Substitutions in a minibinder against a bacterial histone-domain protein

Target, a bacterial histone H2A/H2B/H3 domain-containing protein: MSEISSAPVKRLLVESSGGMRVGASALDLAVAEAEAFLRRLGQAAGQCATADQRKTIQDSDITSAIKTIGQGQAAL

Starting binder, 69 residues: MSDEERIDEVLKMIAKALKTEDKKELERQFDEIMKRTNEVFKSADSKDVLDKVAVAYFGLYLIAKKLNS

A model of the two together, with the target as the first chain:
Amino acid sequence: MSEISSAPVKRLLVESSGGMRVGASALDLAVAEAEAFLRRLGQAAGQCATADQRKTIQDSDITSAIKTIGQGQAAL
Amino acid sequence: MSDEERIDEVLKMIAKALKTEDKKELERQFDEIMKRTNEVFKSADSKDVLDKVAVAYFGLYLIAKKLNS
Repeated sequence: MSEISSAPVKRLLVESSGGMRVGASALDLAVAEAEAFLRRLGQAAGQCATADQRKTIQDSDITSAIKTIGQGQAAL
Repeated sequence: MSDEERIDEVLKMIAKALKTEDKKELERQFDEIMKRTNEVFKSADSKDVLDKVAVAYFGLYLIAKKLNS
């Protein structure tokens, strides 16, 4: 069972595609990909905080992690 | 504005950014969307809003990939 609600995922897919319909299995895949990304985000942001000797993820850790993951995933 | 309204607006901004071709404008959109998403995340405590915040962070990742393509 997914952690993220599918409704906002579907809305973003519909809006960014110019109003296309989204099949049920395609939506399930998109939700799974979003959840996989969030796990990676938590790991990367946590590593940033730990490297700075903190136990709390802050805004800057999230921003740095997103930029780093976006730069490093060209081979997907 | 409520957290729900703020994050709903952010998701609309992301949808527009994913269609933006000019990388200079896309970079400006990324920075603004990131700022607003972080602001909502700090105050949000409902599942509905937090799920939308999660989707917004994934959208920001997609924009970052587009900027580096």

The site is mostly helical. The target offers nonpolar side chains, including Pro8, Val9, Leu12, Phe37, Leu38, Ile62 and Ile66, alongside charged Arg11, Glu15 and Asp59, and all three binder helices contribute contacts. Every structure and outcome here is a prediction, with no measured affinity behind it. Each mutant is compared with the parent, the best design so far, and substitutions always refer to the binder.

For A15S/K19E/Y57H, the predicted verdict is unfavorable. No reliable complex emerges. In the parent, Ala15 sits against the target's Glu15 and Ser16, Lys19 grazes the same pair, and Tyr57 covers target Leu41, Ile62 and Ile66. Charge repulsion from Glu19 or poorer nonpolar cover from His57 could be responsible, but the substitutions cannot be separated.

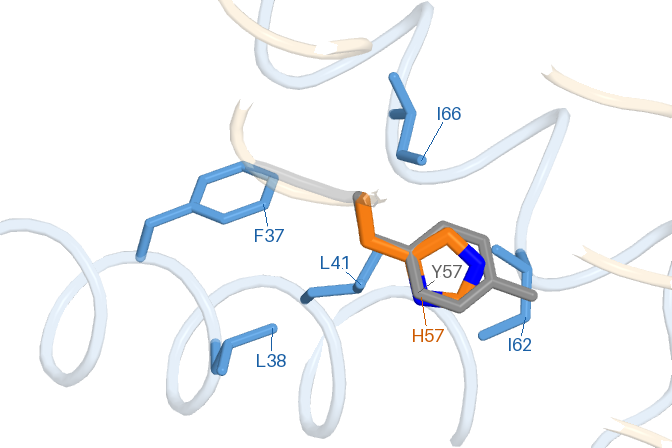
Y57H near target Leu41, Ile62 and Ile66, with the old side chain gray, the new one orange and target residues blue. These views use one predicted model apiece and draw its polar contacts as dashes; some don't hold up in repeat predictions, and the text doesn't count them.

Between the parent and A15L, the better predicted binder is the parent. The mutant has no dependable pose. Ala15, on helix 1, lies directly against target Glu15 and Ser16, which may leave too little room for leucine.

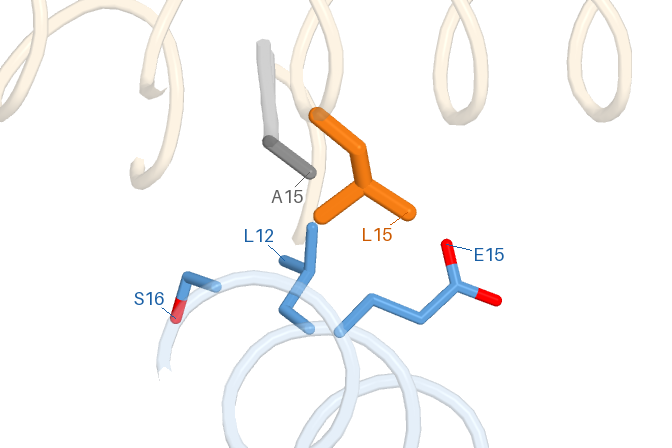
A15L with target Leu12, Glu15 and Ser16.

With F58W, predicted binding improves greatly. Phe58, on helix 3, contacts target Glu33, Ala34 and Phe37. Tryptophan gives up Glu33, keeps the others and reaches Val9 and Leu12, so its larger ring probably fills this nonpolar space better. Binder Asp8 also gains a backbone hydrogen bond with target Arg11, and binder Phe41 meets target Ile62. This mutant becomes the parent.

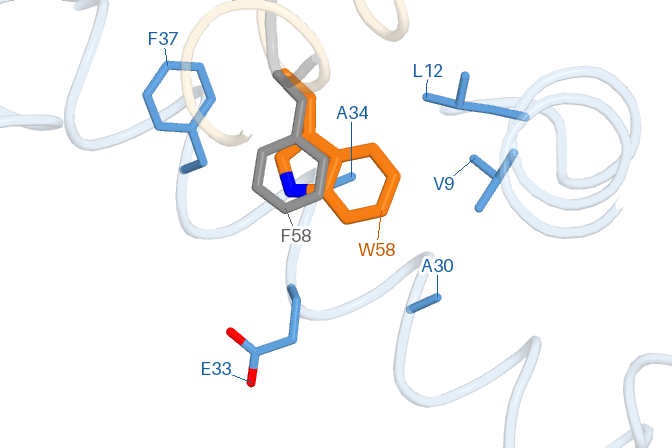
F58W among target Val9, Leu12, Glu33, Ala34 and Phe37.

Should L11F be made, recognition of the target is expected to deteriorate. Leu11, on helix 1, only brushes target Pro8, Arg11, Leu12 and Glu15. Phenylalanine presses against Pro8 and Arg11, but binder Ala15 loses target Ser16, suggesting that the ring nudges the helix out of place.

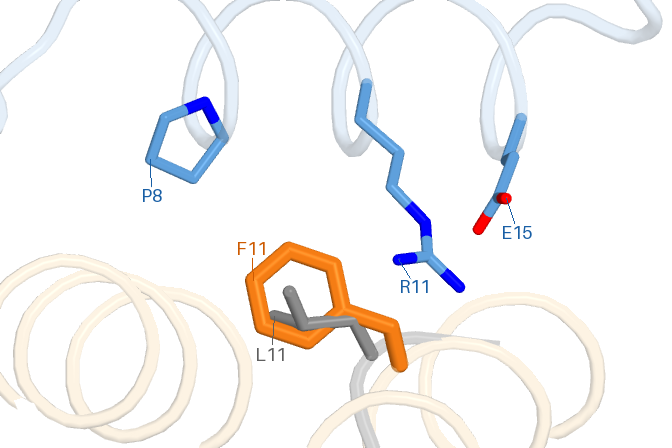
L11F with target Pro8, Arg11 and Glu15.

L11K/K47N/A54E is predicted to weaken binding severely. The mutant cannot be placed with confidence. Lys11 would bring positive charge near target Arg11, Asn47 replaces a lysine that skims target Glu3 and Ser5, and Glu54 puts an acid where alanine meets target Leu38. Any of these could contribute.

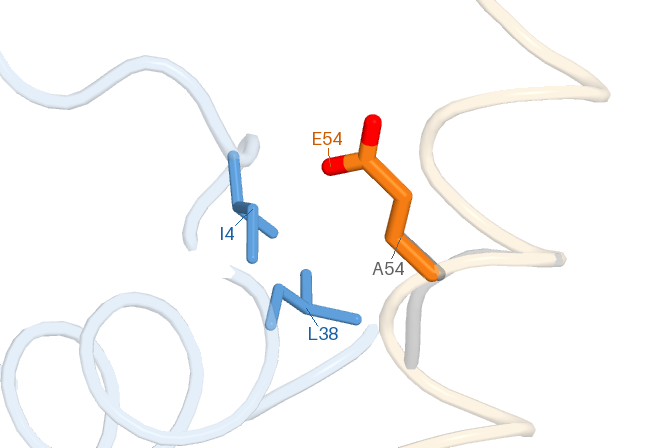
A54E laid onto the parent's pose, beside target Ile4 and Leu38.

Where I14A is made, computed affinity climbs sharply. Ile14, on helix 1, rests against target Leu12, whereas alanine hardly reaches it. The contacts do not explain the gain, though a smaller, helix-favoring residue may ease the fit around Leu12, which binder Trp58 also touches. I14A joins F58W in the parent.

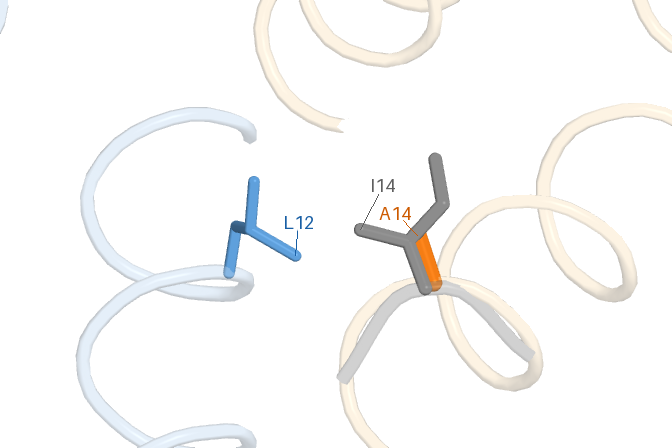
I14A beside target Leu12.

For K42H, the predicted verdict is neutral. Lys42, on helix 2, forms a salt bridge with target Asp59. Histidine lies against the same residue and hydrogen-bonds to it, apparently an even trade. The parent keeps lysine.

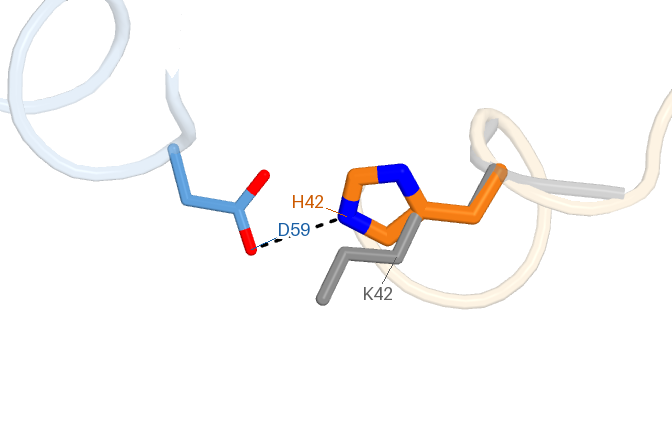
K42H facing target Asp59.

Between the parent and K12R, neither is clearly the better predicted binder. Both side chains hold a positive charge on helix 1 close to target Arg11, so any repulsion presumably remains. The parent is unchanged.

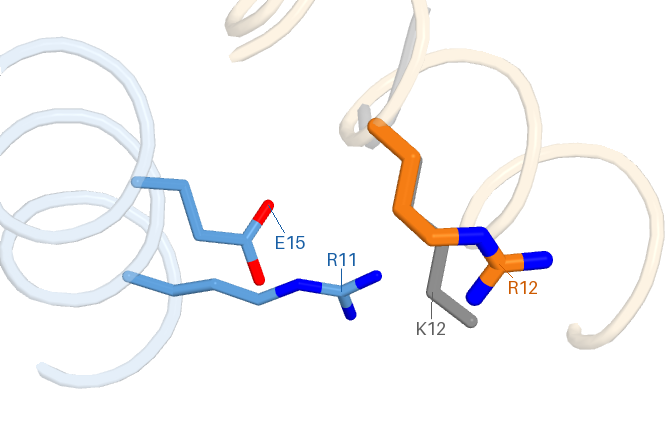
K12R near target Arg11 and Glu15.

With K12R/Y61G/K65Q, predicted binding improves. Arg12 again sits near target Arg11. On helix 3, Tyr61 lies against target Phe37, Ile69, Gly70 and Gln73, while glycine only skims Phe37 and Ile66. Gln65 loosens the contact Lys65 makes with target Gly70, and binder Ala54 gains target Ile4. Since K12R alone is neutral, the benefit probably involves Y61G, K65Q or both, perhaps because less bulk lets the helix settle. All three are carried forward.

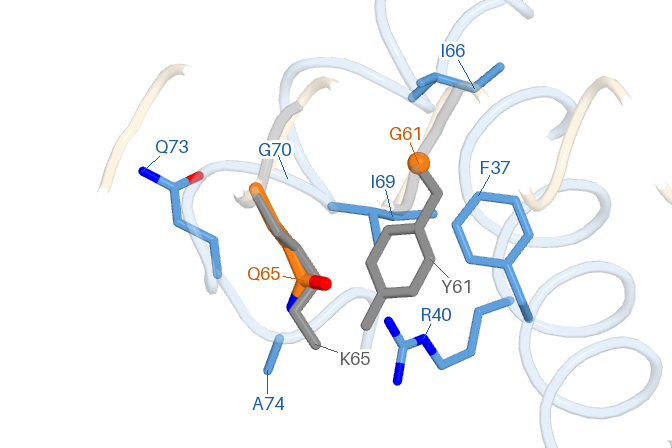
Y61G and K65Q near target Phe37, Ile66, Ile69, Gly70 and Gln73.

Should Q65R be made, recognition is expected to stay about the same. Arginine exchanges a faint contact with target Gly70 for one with Gln73, while binder Asn68 loses target Gln71. The gain and loss may cancel, and Gln65 stays.

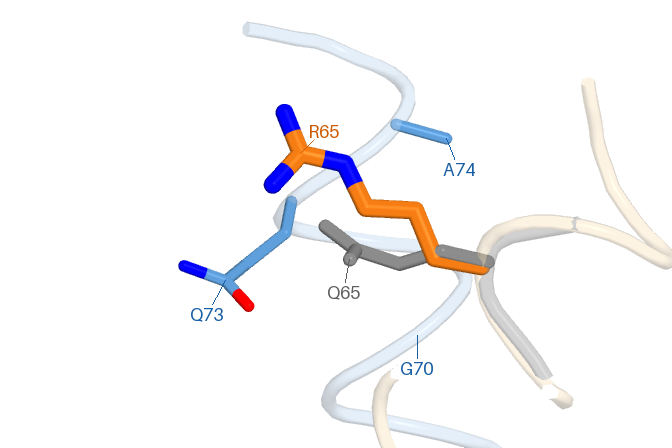
Q65R with target Gly70, Gln73 and Ala74.

M34S/K52M/A54K is predicted to leave binding essentially unchanged. On helix 2, Met34 covers target Thr63 and Ile66, whereas serine hydrogen-bonds to Thr63. Met52 removes a like charge near target Arg11 but loosens the contact with Pro8. Lys54 keeps alanine's partners, target Ile4 and Leu38, plausibly through its hydrocarbon stem. Opposing effects may be hidden here, and none of the substitutions is kept.

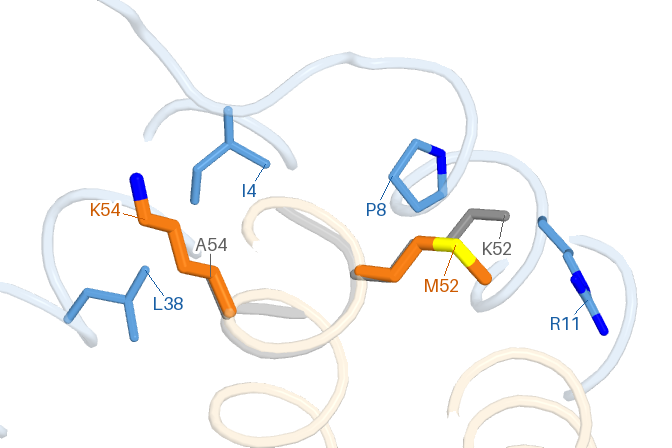
A54K and K52M with target Ile4, Pro8, Arg11 and Leu38.

Where A14G/K52R/L60R is made, computed affinity drops steeply. No trustworthy pose is found. Glycine may destabilize helix 1, Arg52 retains a positive charge near target Arg11, and Arg60 puts a charge where leucine meets target Ile66. The last looks a poor chemical match, but it is not tested alone.

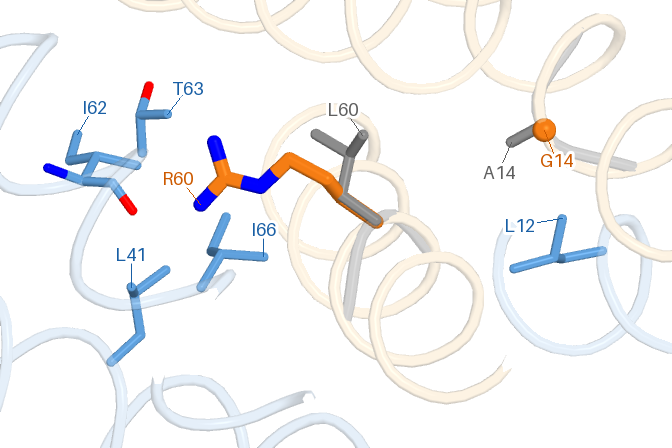
L60R and A14G laid onto the parent's pose, with target Leu12, Leu41, Ile62 and Ile66.

For G59W, the predicted verdict is strongly unfavorable. Gly59, on helix 3, just reaches target Leu12. Tryptophan lies against target Leu12 and Ser16, and binder Leu18 loses both, while binder Asp51 loses its packing with target Ile4. Although binder Leu11 and Trp58 gain contacts, the new ring seems to wedge into space the interface already uses.

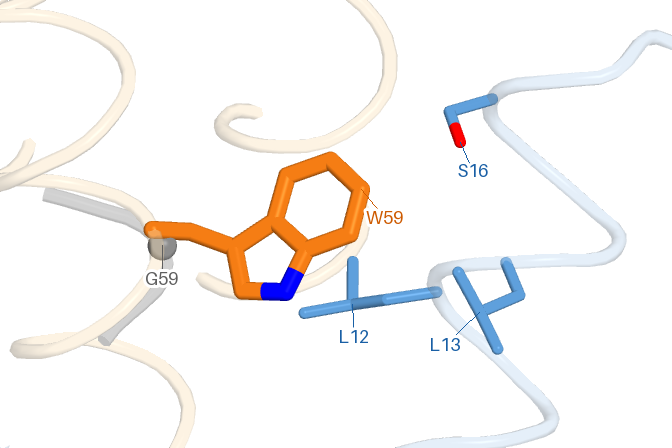
G59W with target Leu12, Leu13 and Ser16.

Between the parent and Q65E, the prediction favors neither. Glutamate, like glutamine, only grazes target Gly70. Together with Q65R, this suggests that charge matters little here. The parent stands.

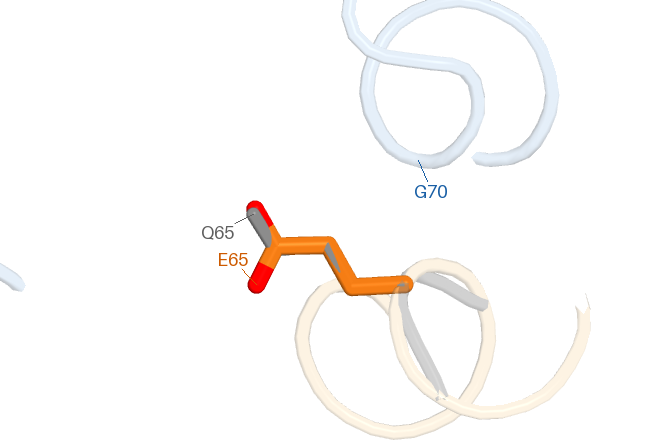
Q65E beside target Gly70.

With L11K/V55T/Q65H, predicted binding weakens greatly. The complex has no reliable arrangement. Thr55 introduces a hydroxyl where valine nestles against target Pro8, Val9 and Leu12, and Lys11 again risks repelling target Arg11. His65 is a less likely cause given that position's tolerance, though none is isolated.

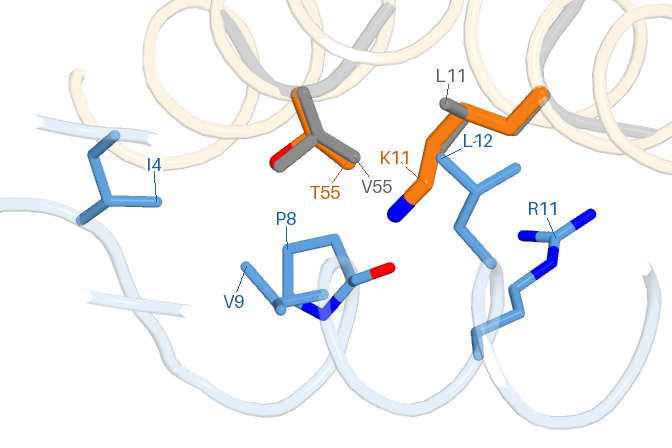
V55T and L11K laid onto the parent's pose, with target Pro8, Val9, Arg11 and Leu12.

Should L11D be made, recognition is expected to continue much as before. Aspartate keeps light contact with target Pro8 and Leu12 and forms no salt bridge with Arg11. Leucine's hydrophobicity therefore seems dispensable, and the earlier losses may reflect bulk or positive charge. Leu11 is retained.

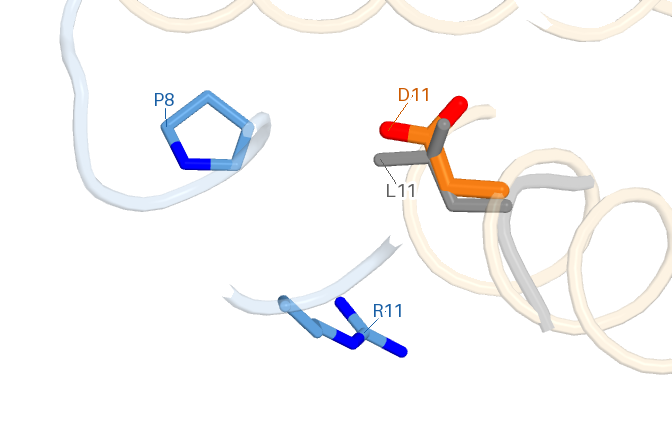
L11D near target Pro8 and Arg11.

A15Q is predicted to weaken binding substantially. Glutamine hydrogen-bonds to target Glu15 and reaches Leu12, but gives up alanine's contact with Ser16, and binder Val55 loses target Val9. As with A15L, the likely problem is size, which the hydrogen bond does not offset.

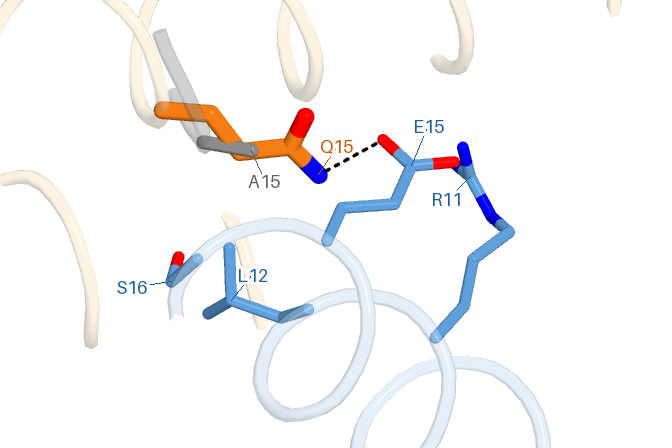
A15Q with target Arg11, Leu12, Glu15 and Ser16.

The best design carries K12R/I14A/F58W/Y61G/K65Q. It is predicted to bind far better than the start, with a confidently modelled interface.

Final binder: MSDEERIDEVLRMAAKALKTEDKKELERQFDEIMKRTNEVFKSADSKDVLDKVAVAYWGLGLIAQKLNS

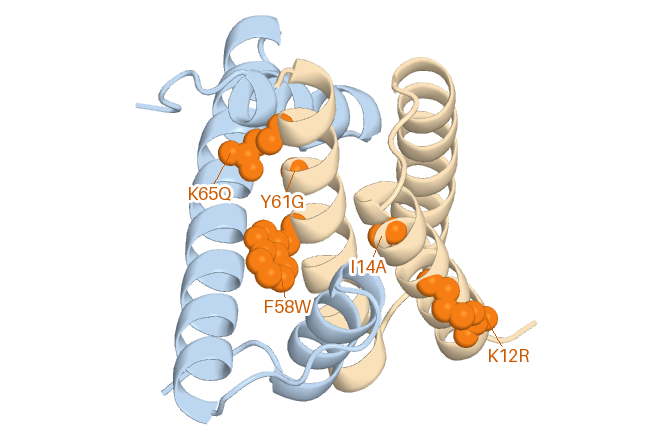
The final complex, with the target pale blue, the binder pale orange and side chains that differ from the start as orange spheres.

The predictions favor a nonpolar core centered on binder helix 3, with Trp58 against target Val9, Leu12, Ala34 and Phe37. Around it, binder Val55 covers target Pro8, Val9 and Leu12, Tyr57 covers Leu41, Ile62 and Ile66, and Leu60 meets Ile66. Polar or charged replacements at these three positions appear only in unfavorable combinations, so keeping them is the cautious choice. Polar contacts complete the interface: binder Asp8 with target Arg11, Asp51 with Ser5, and Lys42 with Asp59, where histidine does about as well.

Elsewhere, the predictions favor small binder residues: alanine at 14 and 15, glycine at 59 and, on combined evidence only, glycine at 61. Position 65 accepts glutamine, arginine or glutamate. They disfavor added bulk at 11, 15 and 59, even when it creates new contacts, and more tentatively a lysine at 11, close to the target's Arg11.